Minibinder variants against a bacterial HD domain protein

Target, a bacterial HD domain protein: MIDLLRAFFIAARAHKGQRDKGGKPYIFHPLNVSLNVKGKDEKIVALLHDVIEDTSYTIDDLKFLTEDQREALLLLTHDKDKPYMTYIEAIKKNKIASRVKLADLDQNMKLKRLKTVTEKDLERLEKYKRAKDLLIEGLVKNE

Starting minibinder: MSEEERLLELMRREGFRIWFDGGDEALTEEEVAAAVAASSDEDKRRFEMLMALAGRFIRNDLNQ

Folding the sequences together gives this model.
């Protein structure tokens, strides 16, 4: 419980001042992802999944994480110099990271905030659908 | 004191330290006062919103 609460407040602090595309505080995104996963490890990693990617925080600022949580979080941090599907293939090998990324993709695939859906939006959705299918396949085979 | 009340008290102390200071170490009473005095009204309001969200999060997890 305390690590979950620590993760929540660290994510809120790290994302302070950041807003989503709809202008709402960014903290609501990792909170929503966390609420849509079941395991404690998955909930902690979900809260923090954008912290290293989108803030000045580093993995060394997150010393309370277990080895499994740390490994999953680093996999979820996209090195933008690498192809997206290479990043997804690495995530596929880790159950915690896969479950968090599936919940993240589900949140990102919602169109309800867009007044007009562009061709670029449809291309992103197709990429996300392909990523989701690959991760589901990986979880099913390992069950 | 109930487990929920103890957890909420710990949460406020830890959440306050993280939100206003960002550090890993406990603050003295003087340091807490300085952090509060340096904080904007908006930042204080955001902390209270976060406490409310965290409280619902704990209650949902405990009720499983």
């Amino acid at each position: 419980m305390i690590d979950l609460l620590r993760a929540f407040f660290i994510a809120a602090r790290a994302h302070k001042g950041q807003r989503d595309k709809g202008g709402k505080p960014y903290i609501f995104h990792p909170l929503n992802v966390s609420l849509n996963v079941k395991g404690k490890d998955e909930k902690i990693v979900a809260l923090l999944h954008d912290v290293i990617e989108d803030t000045s925080y580093t993995i060394d600022d997150l010393k309370f994480l277990t080895e499994d949580q740390r490994e999953a979080l680093l996999l979820l941090t996209h090195d933008k110099d690498k192809p997206y599907m290479t990043y997804i293939e690495a995530i596929k090998k880790n159950k915690i990271a896969s479950r968090v990324k599936l919940a993240d993709l589900d949140q990102n695939m919602k169109l309800k905030r867009l007044k007009t859906v562009t061709e670029k939006d449809l291309e992103r959705l197709e990429k996300y659908k392909r990523a989701k299918d690959l991760l589901i396949e990986g979880l099913v085979k390992n069950e | 004191m109930s487990e929920e009340e103890r957890l909420l008290e710990l949460m406020r102390r830890e959440g306050f330290r993280i939100w206003f200071d960002g550090g890993d170490e406990a603050l003295t009473e003087e340091e807490v006062a300085a952090a509060v005095a340096a904080s904007s009204d908006e930042d204080k309001r955001r902390f209270e919103m976060l406490m409310a969200l965290a409280g619902r999060f704990i209650r949902n997890d405990l009720n499983q």

All structures and binding changes here are computed predictions, not measurements.

The model suggests that I18P/R46L leaves the binder's affinity far lower than before. I18, in the binder's first helix, originally rests against target R6, F9 and I10, while R46, in its third, sits near the like-charged target R19. The mutant cannot be placed reliably. Proline probably disrupts the helix, outweighing any relief from charge repulsion.

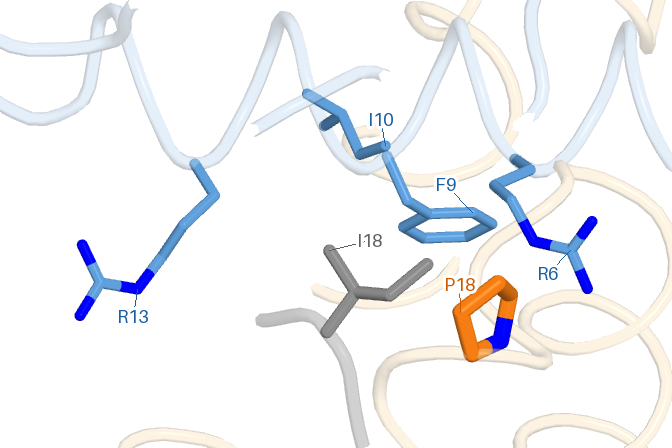
I18P overlaid on the earlier pose, with the old side chain gray, the new one orange and target R6, F9, I10 and R13 blue. Here and below, any dashes link polar atoms that lie close in one sampled model; the discussion ignores those that don't recur across predictions.

Predicted binding under M11H/I58E is severely impaired. Binder M11 and I58 reach target L5 from the first and third helices, and M11 also meets target F9. No dependable complex emerges, plausibly because polar side chains suit this hydrophobic patch poorly.

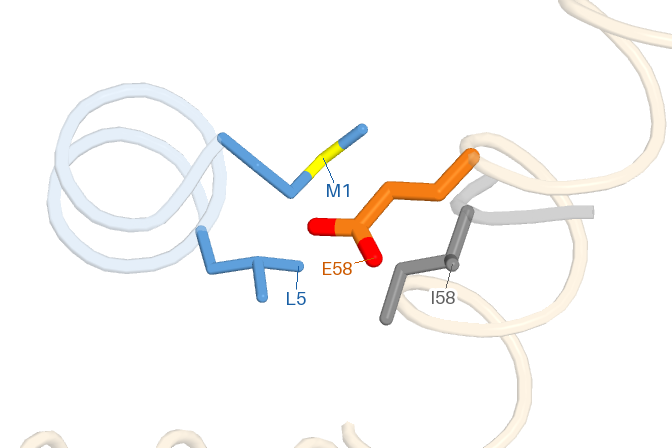
I58E overlaid on the earlier pose, beside target M1 and L5.

The M11V/D61V change is expected to hurt binding. It replaces the methionine covering target L5 and F9 and a third-helix aspartate that grazes target M1. Valine is a poor helix former, which may matter, but the mutant's placement is too uncertain for contacts to explain the loss.

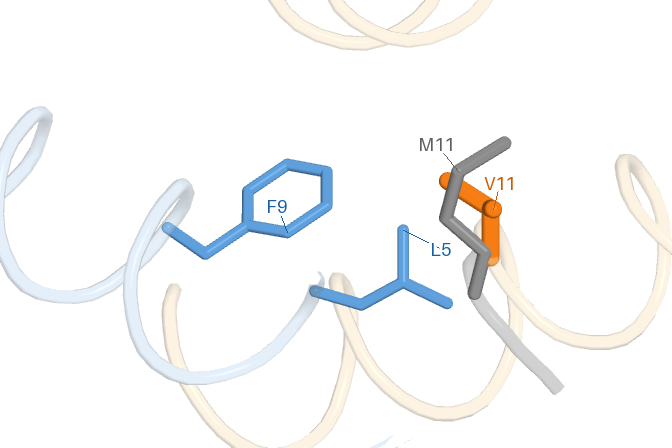
M11V with target L5 and F9.

L10A/F47P/I58V greatly weakens modelled affinity. The original side chains lie against target I2, F9 and L5, respectively, and the mutant finds no convincing position. Two hydrophobic groups shrink while a proline enters the third helix, and any of these could contribute.

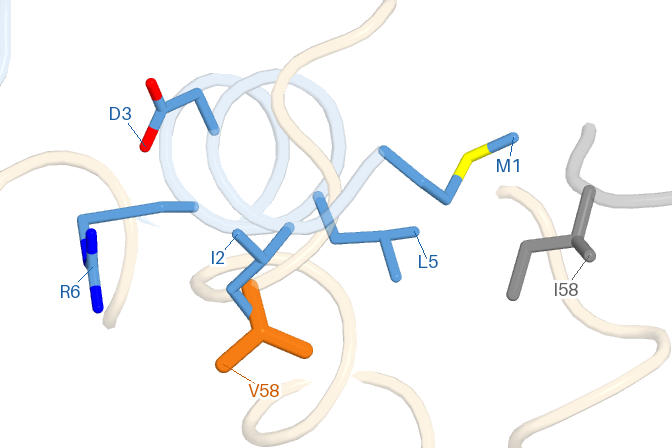
I58V overlaid on the earlier pose, near target M1, I2, D3, L5 and R6.

If we introduce I18Q/A54L, the prediction is much looser binding, with no trustworthy arrangement of the two chains. Glutamine brings a polar group where I18 meets target R6, F9 and I10. Leucine may be too large for the spot where A54, in the third helix, fits against target F8 and F9. The starting sequence remains the working design.

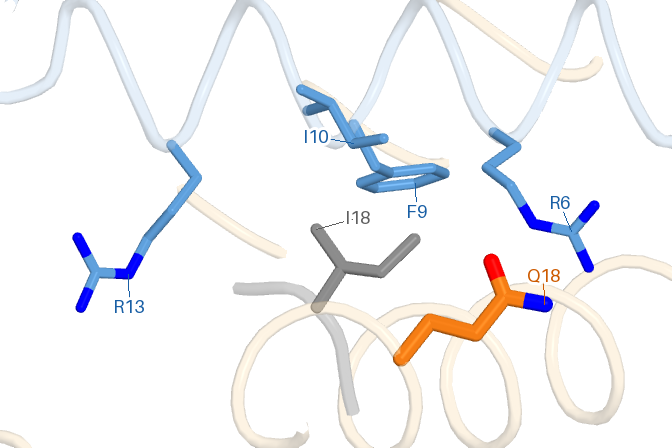
I18Q overlaid on the earlier pose, with target R6, F9, I10 and R13.

The model suggests that D21A/F57L leaves affinity far higher than before. In the first helix, D21 has no stable partner, whereas A21 brushes target R13. In the third, F57 contacts target L4, L35 and L47, while L57 keeps target L47 and turns to target F8 and L31.

Elsewhere, binder M49 picks up target F28, binder L50 reaches target F9, and binder F20 gains a backbone hydrogen bond to target R13. Binder R17 also loses its close approach to the like-charged target R6. The smaller leucine may let the helix seat better, although the two replacements are not tested separately. This mutant becomes the working design.

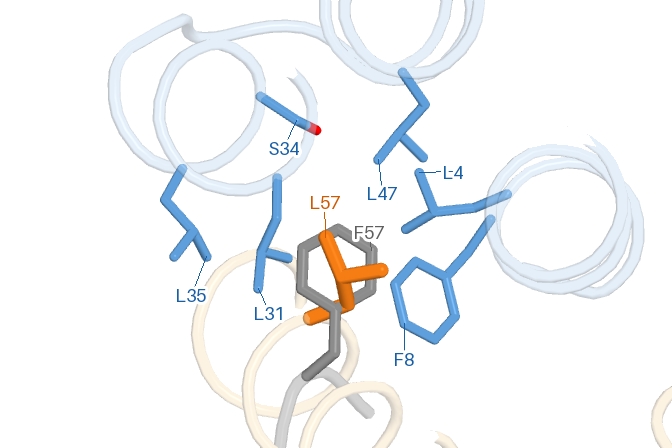
F57L among target L4, F8, L31, S34, L35 and L47.

Computed binding under L7N/A21V/S39A is improved. Position 7, in the first helix, gives up its contact with target M1, V21 still only skims target R13, and loop position 39 has no regular partner either way. Binder E14 gains packing against target I2, but binder W19 and F20 lose backbone hydrogen bonds to target K16 and R13, and binder R17 again approaches target R6. The contacts do not readily explain the gain. All three replacements carry forward.

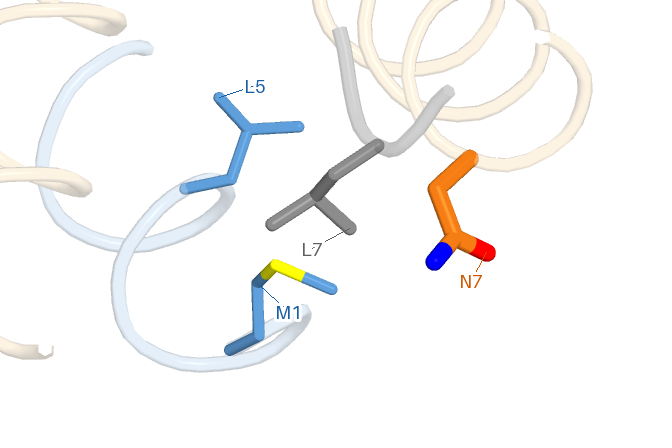
L7N with target M1 and L5.

The L53D/N60H change is predicted to hurt binding badly. In the third helix, L53 nestles among target F8, F28 and L31, and N60 hydrogen-bonds to target K43 and the backbone of target L35. The mutant has no credible docking and is dropped. Burying a carboxylate among hydrophobic groups is probably costly, and histidine may not reproduce the asparagine's bonds.

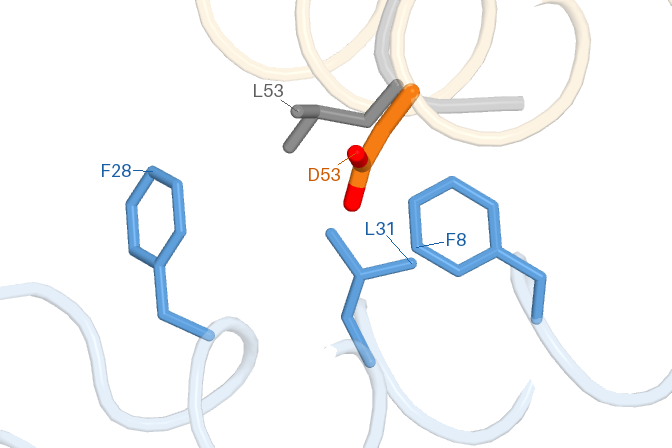
L53D overlaid on the earlier pose, with target F8, F28 and L31.

D43Q/L50M/Q64Y sharply weakens predicted affinity, and the binder sits differently. In the third helix, L50 covers target F8, F9 and A12, whereas M50 meets target L5, and position 43 loses its faint contact with target K16. Terminal position 64 trades target K38 for a glancing contact with target K16. The rearrangement obscures which replacement is responsible, and none is kept.

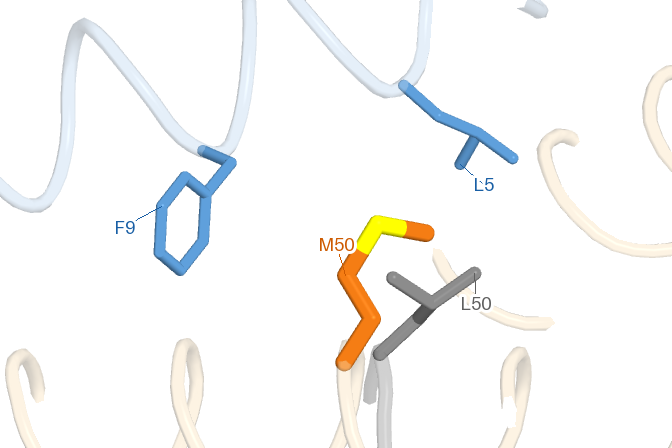
L50M with target L5 and F9, the old binder superimposed on the new pose.

With M11A/V21A, we can expect tighter binding. A11 retains the methionine's contact with target L5, and position 21, back to alanine, still grazes target R13. Binder L10 gains target I2 and L5, binder D61 exchanges target K43 for target M1, and binder M51 loses target F9. Small, helix-favoring alanines may let the first helix settle closer. The working design takes both replacements.

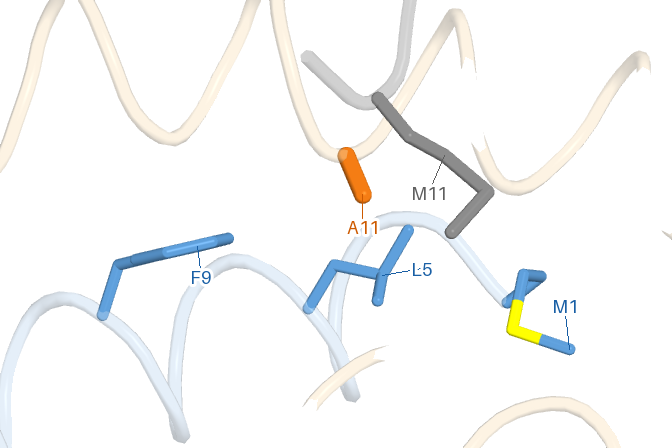
M11A with target M1, L5 and F9.

The model suggests that L50V/I58A leaves affinity far below that of the working design. V50 still reaches target F8, F9 and A12, but A58 only brushes target M1, where isoleucine engages both target M1 and L5. Lost hydrophobic burial at position 58 is a plausible cause, though the shorter valine may also fit less snugly.

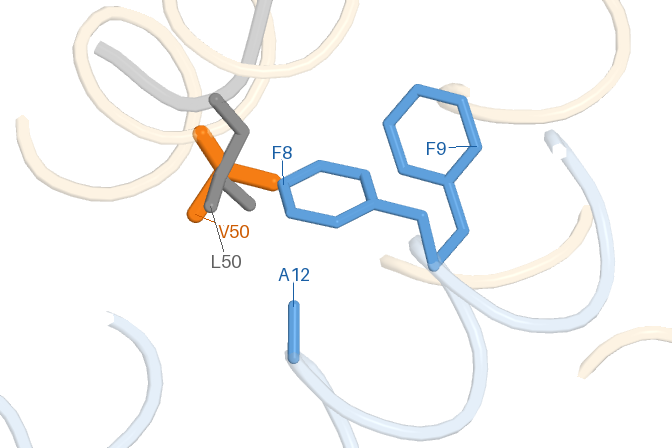
L50V against target F8, F9 and A12.

Modelled binding under G15I/A54L is heavily impaired. G15, in the first helix, scarcely meets target F9, while I15 presses on target F8 and F9. L54 adds target L5 to the alanine's contact with target F8. The binder shifts, pulling its L10 off target I2 and L5 and its A11 off target L5. The extra bulk seems to wedge the surfaces out of register, and the mutant is set aside.

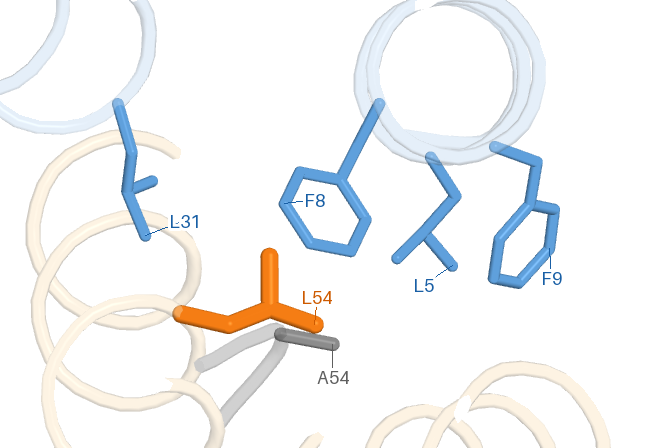
A54L with target L5, F8, F9 and L31.

The L10R/E29D/D61V change is roughly neutral for predicted binding. R10 keeps only a trace of contact with target L5 and loses target I2, while position 29, in the second helix, stays unengaged. V61 holds target M1 and swaps target L4 for target K43, which binder Q64 releases. Either these positions are tolerant or their effects cancel. The working design is unchanged.

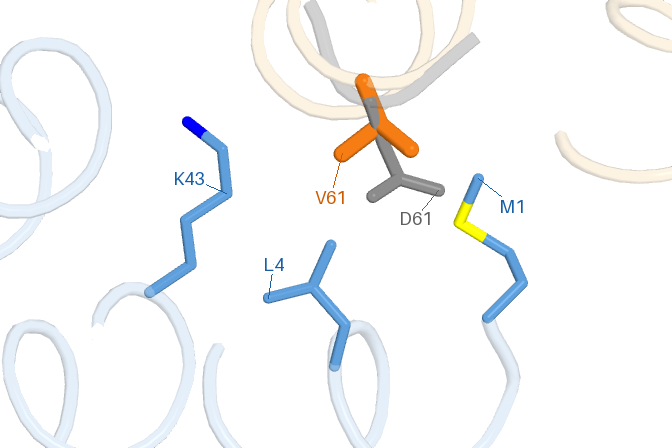
D61V with target M1, L4 and K43.

R17D/A21Q/R46K strongly weakens computed affinity. Binder R17 lies near target R6, so an aspartate there might look attractive, yet the mutant yields no reliable complex and is discarded. K46 retains the positive charge near target R19 and may lose the arginine's packing against target P25, while Q21 adds bulk beside target R13. The cause remains unresolved.

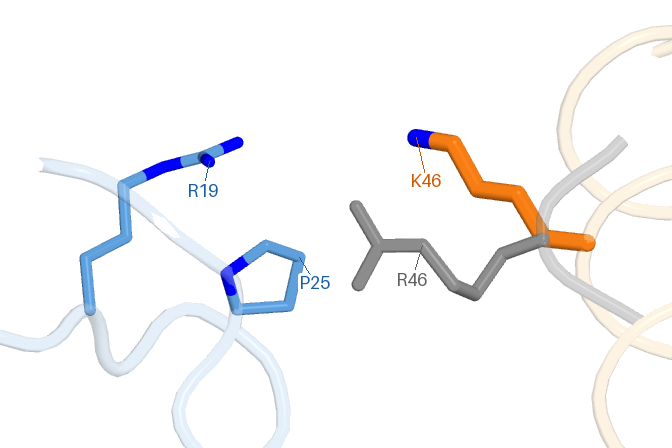
R46K overlaid on the earlier pose, with target R19 and P25.

If we introduce E14L/W19D, the model gives far looser binding and no secure placement. In the working design, which stands, first-helix E14 forms a salt bridge with target R6. Binder W19 spreads over target A12, R13 and K16, with a backbone hydrogen bond to that arginine. Leucine cannot pair charges and aspartate cannot supply the broad indole surface, so both may contribute.

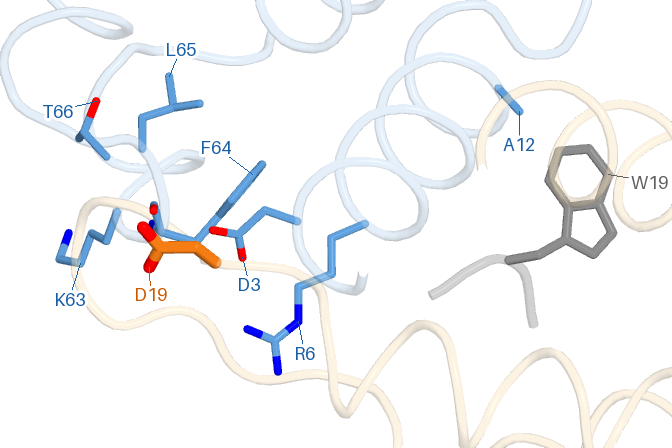
W19D overlaid on the earlier pose, with target D3, R6, A12, K63, F64, L65 and T66.

The model suggests that A11I/I18W/A54T leaves affinity much lower than before. I11 stays on target L5. W18 adds target I2 and L5 to the isoleucine's partners but loses its backbone hydrogen bond to target R13, and T54 extends from target F8 to target L5 and F9. Meanwhile, binder L10 loses target I2 and L5, and binder N7 loses a contact it had regained with target M1. The larger side chains appear to displace existing packing, and they are not retained.

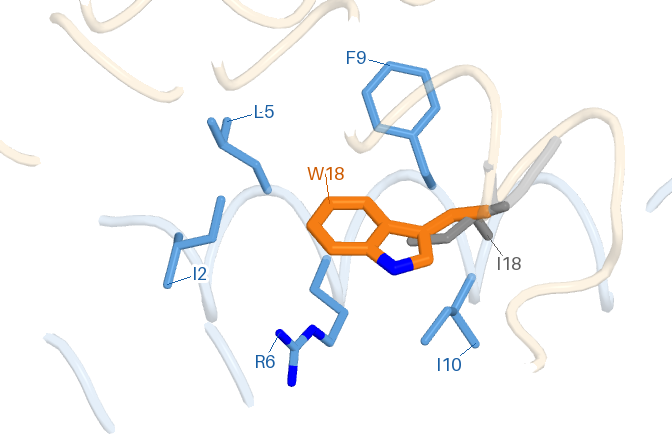
I18W with target I2, L5, R6, F9 and I10.

The best design of the series carries L7N/M11A/D21A/S39A/F57L and is predicted to bind far better than the start.

Its sequence: MSEEERNLELARREGFRIWFAGGDEALTEEEVAAAVAAASDEDKRRFEMLMALAGRLIRNDLNQ

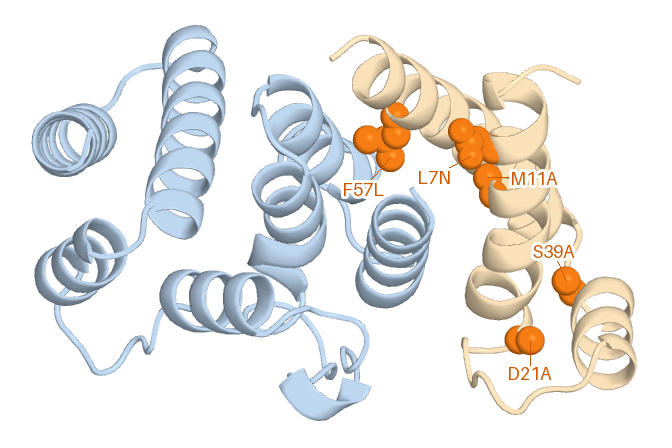
The whole final complex, with the target pale blue, the binder pale orange and side chains that differ from the start as orange spheres.

Against this target, the predictions favor two helices laying closely fitted hydrophobic side chains over target L5, F8, F9, F28 and L31. Binder I18, F47, L50, L53, L57 and I58 carry that surface, with W19 across target A12, R13 and K16. Around the rim, the favored design pairs acidic E14 and D43 with target R6 and K16, and its N60 hydrogen-bonds to target K43.

The predictions also favor small residues at binder positions 11, 15, 21 and 54, though this rests on replacements made in combination. They disfavor prolines in the contacting helices, acidic groups at positions 19, 53 and 58, trimming L50 and I58 together, and bulk that gains new contacts at the expense of the existing fit.